# Reshaping a nanobody against a family 25 carbohydrate-binding module

The target was a Bacillota protein containing a family 25 carbohydrate-binding module, and the sequence used may be just one domain of it. The binding site joined a helical patch to a strand and its flanking loops.

Target sequence: MLRNSNNEYEQNGLSIQPATPHPNSTVKIAYHGLLAQSGAHGLYAHVGFGRDWNHAQDFKMTKKSNIYEADVPVLRADTLNIAFKDCADNWDNNSGRNYSFDIGH

Starting nanobody: QVQLVESGGGLVQPGGSLRLSCAASGFSLKNKLMTWVRQAPGKGPEWIAVILNGVARNRTDSTKGRFTISRDNAKNTLYLQMTSLKPEDTALYYCAKEGPARGGLGYRGPGTQVTVSS

In silico complex, binder last:
Amino acid sequence: MLRNSNNEYEQNGLSIQPATPHPNSTVKIAYHGLLAQSGAHGLYAHVGFGRDWNHAQDFKMTKKSNIYEADVPVLRADTLNIAFKDCADNWDNNSGRNYSFDIGH
Amino acid sequence: QVQLVESGGGLVQPGGSLRLSCAASGFSLKNKLMTWVRQAPGKGPEWIAVILNGVARNRTDSTKGRFTISRDNAKNTLYLQMTSLKPEDTALYYCAKEGPARGGLGYRGPGTQVTVSS
């Protein structure tokens, strides 16, 4: 076991690695949640930073087996915020709460 | 104009069954992620089940095996089949289409009341 993932949202099919993202590094997002399990095509991670979702952008996810992955650069902020979407206007936004991870120092 | 209108609620005895309907207009349910949500007085909302592309998932353990989400694309209608009803299932039930992460359109209906009582 060489690295730890953050599994706070494992029930939603979401984990990130490393467990605590740090500014100026890259985090791997791994998703096999609601949209993936429901056969949606063309998934994106919609990512923003801090309470206001600064620098929000979409990262195209690559399917490996039954898991969608994306590598995302981490900006300096309090939180990394994620929601997932497909090409048909379907969102997995964690019932409106979204997915949020604390960013380290 | 998008509308969701629920029906089929009412008073039912414990152990009974109900089928709730959610008629959608202004958009097609086909290829849309749809959900049933319930809210009892004094409690937060509870996501019961979701359906996308004919694939259904239960979201709440207490209703698993008793409640089944489905849809009829020809009638553009979403259903919740409820069986083995219990007093704790008493709530306002509504259907919804979840909105995007940072706002935008989320749609829900006004709901239909289900009351389970002897």
């Amino acid at each position: 076991m060489l690295r730890n993932s953050n599994n706070e949202y494992e029930q939603n099919g979401l984990s990130i690695q490393p467990a605590t993202p740090h500014p100026n590094s890259t985090v791997k997002i791994a998703y096999h949640g609601l949209l993936a399990q429901s056969g949606a095509h063309g998934l994106y991670a919609h990512v923003g930073f801090g309470r206001d979702w600064n620098h929000a952008q979409d990262f195209k996810m690559t399917k490996k087996s039954n898991i969608y992955e994306a590598d995302v650069p981490v900006l300096r902020a309090d939180t990394l915020n994620i929601a997932f979407k497909d090409c048909a206007d379907n969102w997995d936004n964690n019932s409106g709460r979204n997915y949020s991870f604390d960013i380290g120092h | 104009q998008v509308q969701l209108v629920e029906s089929g609620g009412g008073l039912v005895q414990p152990g009974g069954s109900l089928r709730l309907s959610c008629a959608a207009s202004g958009f097609s349910l086909k290829n849309k992620l749809m959900t049933w949500v319930r809210q009892a007085p004094g409690k937060g909302p509870e996501w019961i089940a979701v359906i996308l592309n004919g694939v259904a998932r239960n979201r709440t353990d207490s209703t698993k095996g008793r409640f089944t989400i489905s849809r009829d694309n020809a009638k553009n209608t979403l259903y919740l089949q409820m069986t083995s009803l219990k007093p704790e299932d008493t709530a306002l039930y509504y259907c919804a289409k979840e909105g995007p992460a940072r706002g935008g359109l989320g749609y829900r209906g006004p709901g239909t009341q289900v009351t389970v009582s002897s």

All structures and outcomes here were computed, with none measured. Numbering runs sequentially along each chain and follows no antibody scheme.

At the start, binder Leu33 and Val50 rested against target Leu34, while binder Leu52 and Val55 covered target Ser38. The binder's third loop, CDR3, reached target Trp53, Asp89, Trp91 and Asn93. Each candidate was compared with the working design, the best so far.

## Leu33Asn + Ala101Ile

In this variant, the binder's predicted hold was weaker. Leu33 in CDR1 had lain against target Leu34 and Asn90, and Ala101 against target Trp53 and Trp91. No reliable pose emerged, but polar asparagine may suit that leucine neighbour poorly.

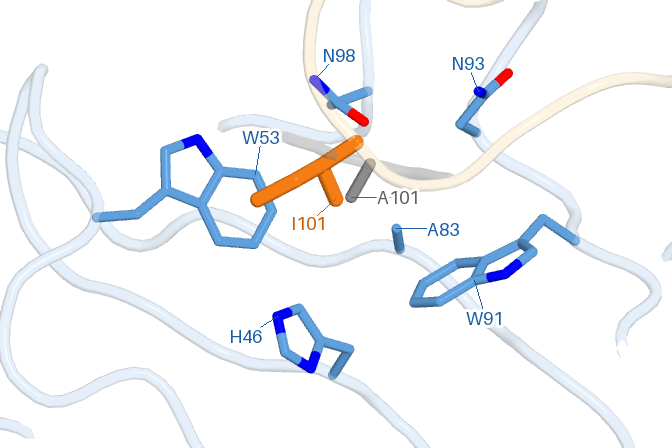
Ala101Ile near target Trp53 and Trp91, with the old side chain gray, the new one orange and target residues blue. The close-ups each come from a single predicted structure, whose polar contacts are dashed; some don't hold up in repeat predictions, and the text doesn't count them.

## Leu33Asn + Val55Ser + Gly99His

With these replacements, predicted binding worsened sharply, and the pose was uncertain. Two nonpolar side chains facing the target became polar. Gly99, whose backbone had bonded to target Asn93, may also have lacked room for histidine.

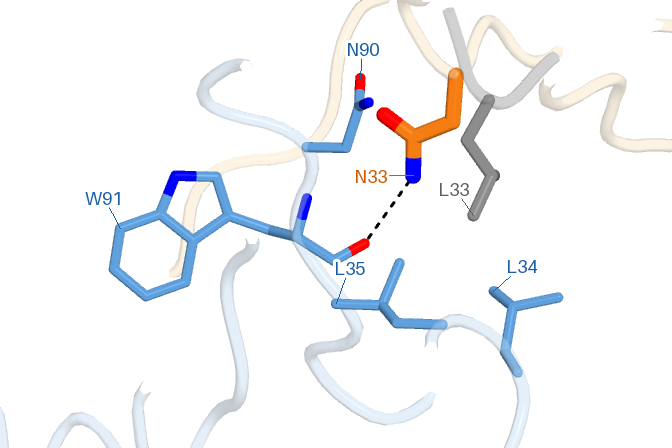
Leu33Asn near target Leu34 and Asn90.

## Leu33Gln + Val50Glu + Glu98Leu

Here the trio lowered predicted binding and left no dependable pose. Glu98 had only grazed the target, whereas Leu33 and Val50 had both met target Leu34. Burying an amide and a charge there was plausibly costly.

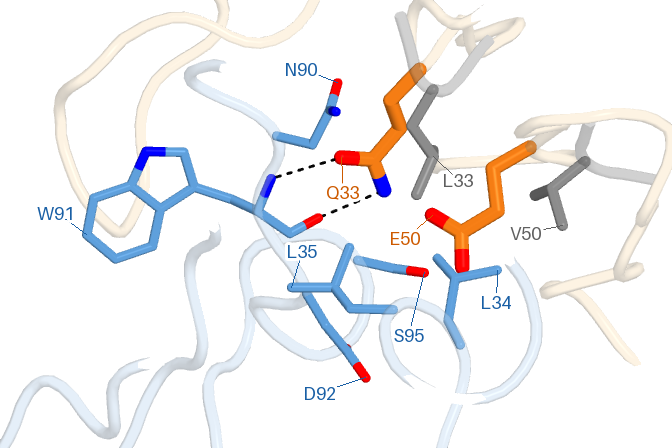
Leu33Gln + Val50Glu near target Leu34 and Asn90.

## Lys32Gln + Glu98Pro

This candidate's modelled hold was stronger, and it became the working design. Both positions only brushed the target, before and after. Binder Lys97 traded its salt bridge with target Asp89 for a hydrogen bond to Asn90, while binder Ala101 left target Trp91. Proline may have steadied CDR3, though its effect was not isolated.

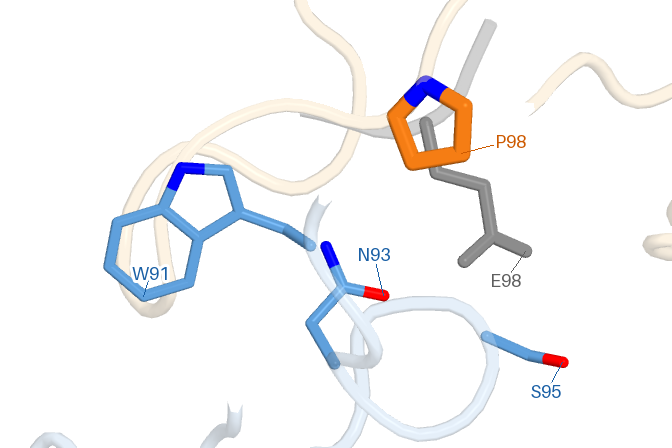
Glu98Pro near target Trp91, Asn93 and Ser95.

## Lys97His + Pro98Leu + Pro100Ile

For this CDR3 combination, computed binding worsened greatly, with no trustworthy pose. Lys97 had bonded to target Asp89 and Asn90, and Pro100 had leaned on target Trp91. Histidine may lack lysine's reach, and removing both prolines could loosen the loop.

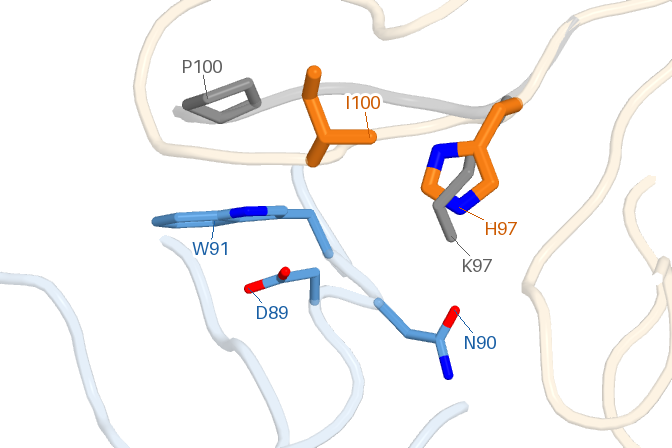
Pro100Ile + Lys97His laid onto the earlier pose, near target Asp89, Asn90 and Trp91.

## Gly54Ser + Val55Leu + Gly106Asp

Here the replacements raised predicted binding, and all were kept. In CDR2, Val55 had touched only target Ser38, while leucine also reached Leu34 and Gln37. The binder's framework Trp47 gained contact with target Gly96. Since positions 54 and 106 made no lasting contact, leucine's broader coverage is a plausible but unproven explanation.

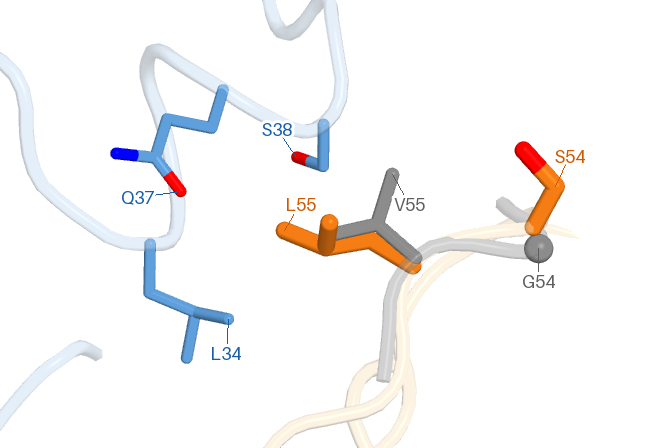
Val55Leu + Gly54Ser, with target Leu34, Gln37 and Ser38.

## Gln32Lys + Arg57Gly

In this variant, the expected hold was weaker. Glycine erased Arg57's hydrogen bond to target Gln37. Position 32 stayed peripheral, yet binder Lys97 lost its bond to target Asn90. Either loss could have mattered.

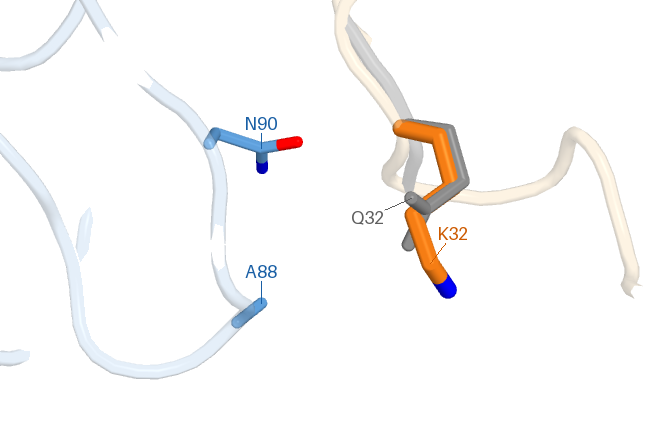
Gln32Lys near target Ala88 and Asn90.

## Leu52Gln + Leu55Asn

With this pair, predicted binding became much worse despite new hydrogen bonds, from Gln52 to target Ser38 and from Asn55 to target Gln37. Leu55's spread across target Leu34, Gln37 and Ser38 was gone. Polar groups must shed water to bind, so the new bonds probably repaid little of that loss.

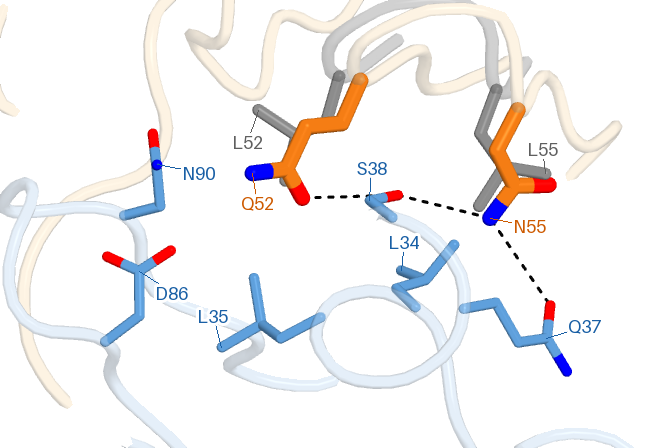
Leu52Gln + Leu55Asn near target Leu34, Gln37 and Ser38.

## Gln32Phe + Arg102Lys + Gly104His

Here modelled binding fell steeply. Phe32 remained marginal and Lys102 still met target Trp53, but His104 lost glycine's backbone bond to target Asn93. Binder Asn31 and Lys97 also lost bonds to target Asn90, as did binder Gly99 to target Asn93. Target Asp89 regained its salt bridge with Lys97 but now sat near the binder's like-charged Asp106.

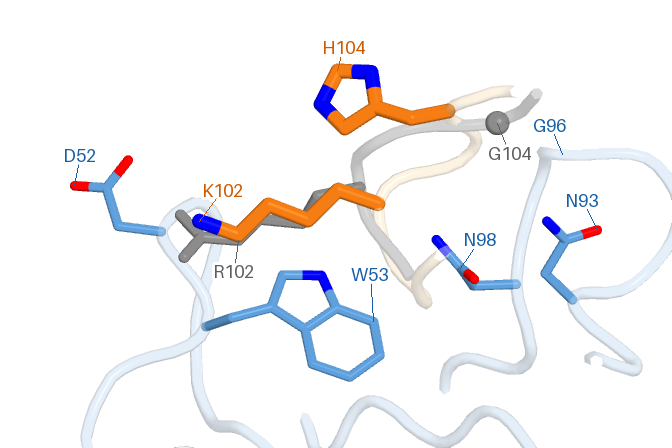
Arg102Lys + Gly104His near target Trp53 and Asn93.

## Gln32Ser + Pro98Tyr + Arg102Met

This candidate's predicted hold was far weaker. Ser32 stayed peripheral, Met102 still touched target Trp53, and Tyr98 gained a bond to target Ser95. However, binder Lys97 lost its bonds to target Asp89 and Asn90, suggesting a costly rearrangement of CDR3.

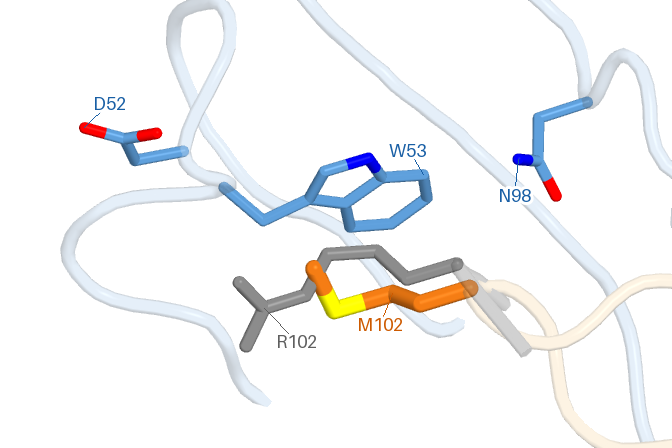
Arg102Met near target Asp52, Trp53 and Asn98.

## Ser28Thr + Ala101Gly

With these two, computed binding improved, and both entered the working design. Position 28 made no lasting contact either way, while binder residues 101 and 102 both let go of target Trp53. The contacts do not explain the gain.

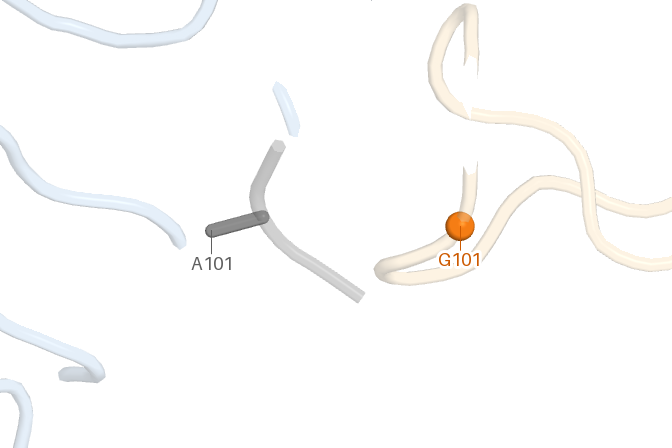
Ala101Gly, with the old binder laid onto the new pose and no target residue close enough to draw.

## Leu33Ile + Pro98Ala

Here the pair greatly lowered predicted binding and left the pose unresolved. Isoleucine is nonpolar too, but branches nearer the backbone and may not fit Leu33's place against target Leu34 and Asn90. Losing proline's rigidity could equally be responsible.

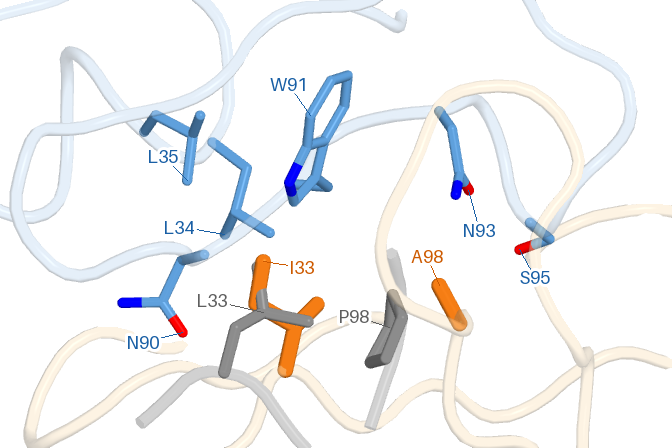
Leu33Ile + Pro98Ala near target Leu34, Asn90 and Trp91.

## Asn31Gly + Arg57Ile

In this variant, the modelled hold was about unchanged, and the working design stood. Gly31 kept the bond to target Asn90, which used the binder's backbone. Ile57 only skimmed target Leu34 and Gln37, suggesting that arginine's hydrogen bond was dispensable.

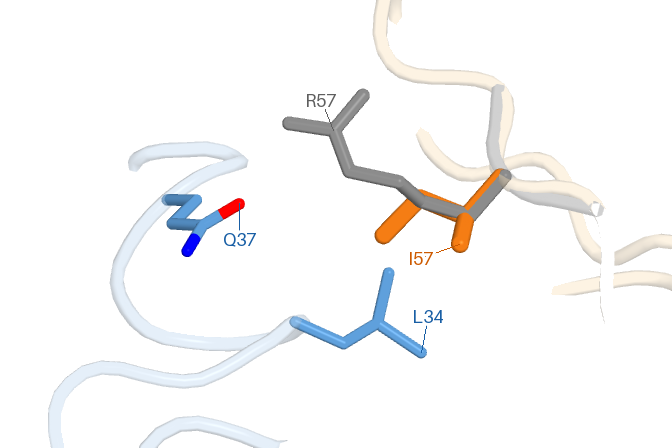
Arg57Ile near target Leu34 and Gln37.

## Leu52Asn + Pro98Met

For this pair, expected binding worsened markedly, and no convincing pose formed. Shorter, polar asparagine may have covered target Ser38 less well than Leu52, while methionine removed a constraint on CDR3.

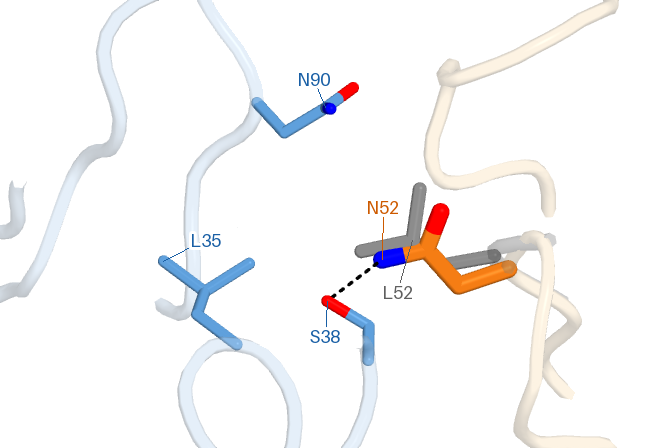
Leu52Asn near target Leu35, Ser38 and Asn90.

## Asn31Met + Pro98Leu

Here predicted binding dropped sharply, and the pose shifted. Met31 reached target Ala88, and Leu98 met target Leu34 and Asn90. Meanwhile, binder Val50 lost target Leu34, and binder Trp47 lost target Ser95 and Gly96. The new contacts apparently displaced more useful ones.

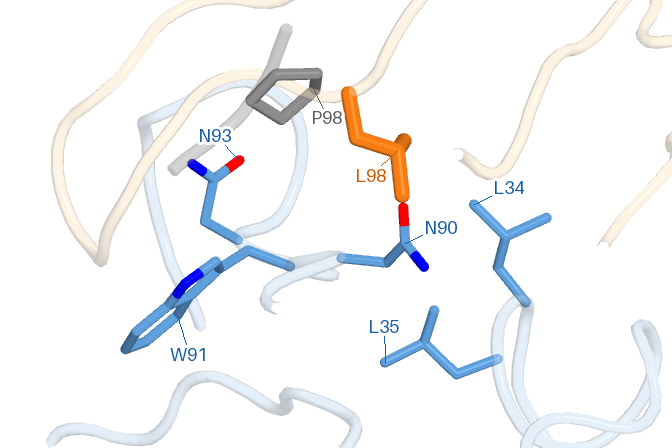
Pro98Leu near target Leu34, Asn90 and Trp91.

## Pro98Gln + Gly99Met + Pro100Met

This candidate's computed hold was much weaker, with no reliable pose. The binder's compact Pro98, Gly99 and Pro100 had supplied a backbone bond to target Asn93 and a contact with Trp91. Long, flexible side chains probably disrupted that shape.

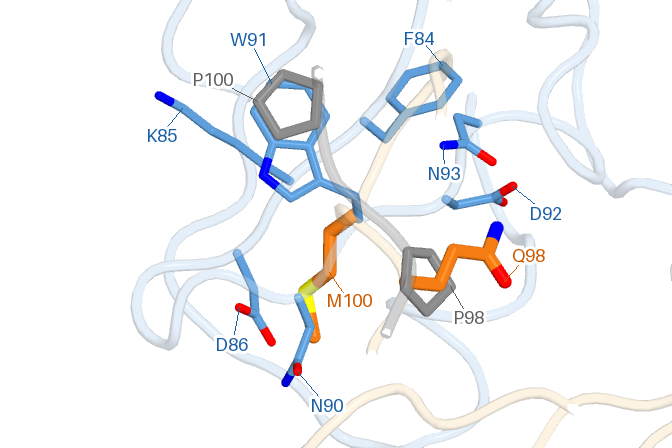
Pro100Met + Pro98Gln laid onto the earlier pose, near target Asn90, Trp91 and Asn93.

## The final design

The best design carried Ser28Thr + Lys32Gln + Gly54Ser + Val55Leu + Glu98Pro + Ala101Gly + Gly106Asp. It was predicted to bind far better than the start, with a confidently modelled interface.

Final sequence: QVQLVESGGGLVQPGGSLRLSCAASGFTLKNQLMTWVRQAPGKGPEWIAVILNSLARNRTDSTKGRFTISRDNAKNTLYLQMTSLKPEDTALYYCAKPGPGRGGLDYRGPGTQVTVSS

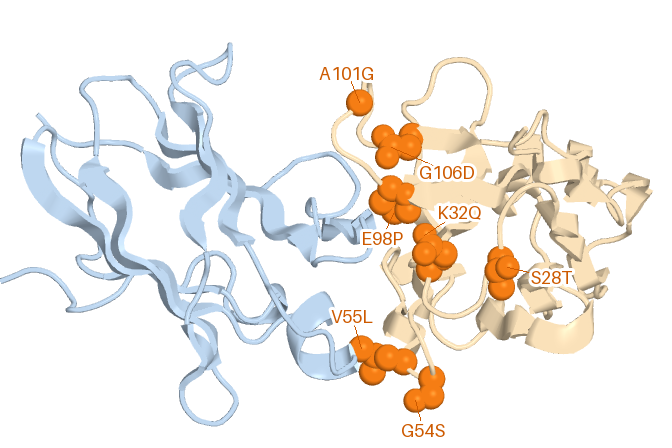
The final complex, with the target pale blue, the binder pale orange and side chains that differ from the start as orange spheres.

## What this target wants

The predictions favored nonpolar cover over target Leu34, Gln37 and Ser38, supplied by binder leucines at 33, 52 and 55 and valine at 50. Binder Trp47 extended that cover to target Ser95 and Gly96.

Along target Asp89 to Asn93, they favored hydrogen bonds from binder Lys97 and from the backbone at 31, 33, 99 and 104. The preferred CDR3 had prolines at 98 and 100, the latter against target Trp91, and glycines at 99, 101 and 104. Contact with target Trp53 appeared optional, as did the side chains of binder Asn31 and Arg57.

The predictions disfavored candidates that made the nonpolar cover polar, replaced binder Leu33 or Pro98, or added bulk at 99 or 104, even when new contacts formed. Because replacements always came in groups, these preferences for individual positions remain inferences.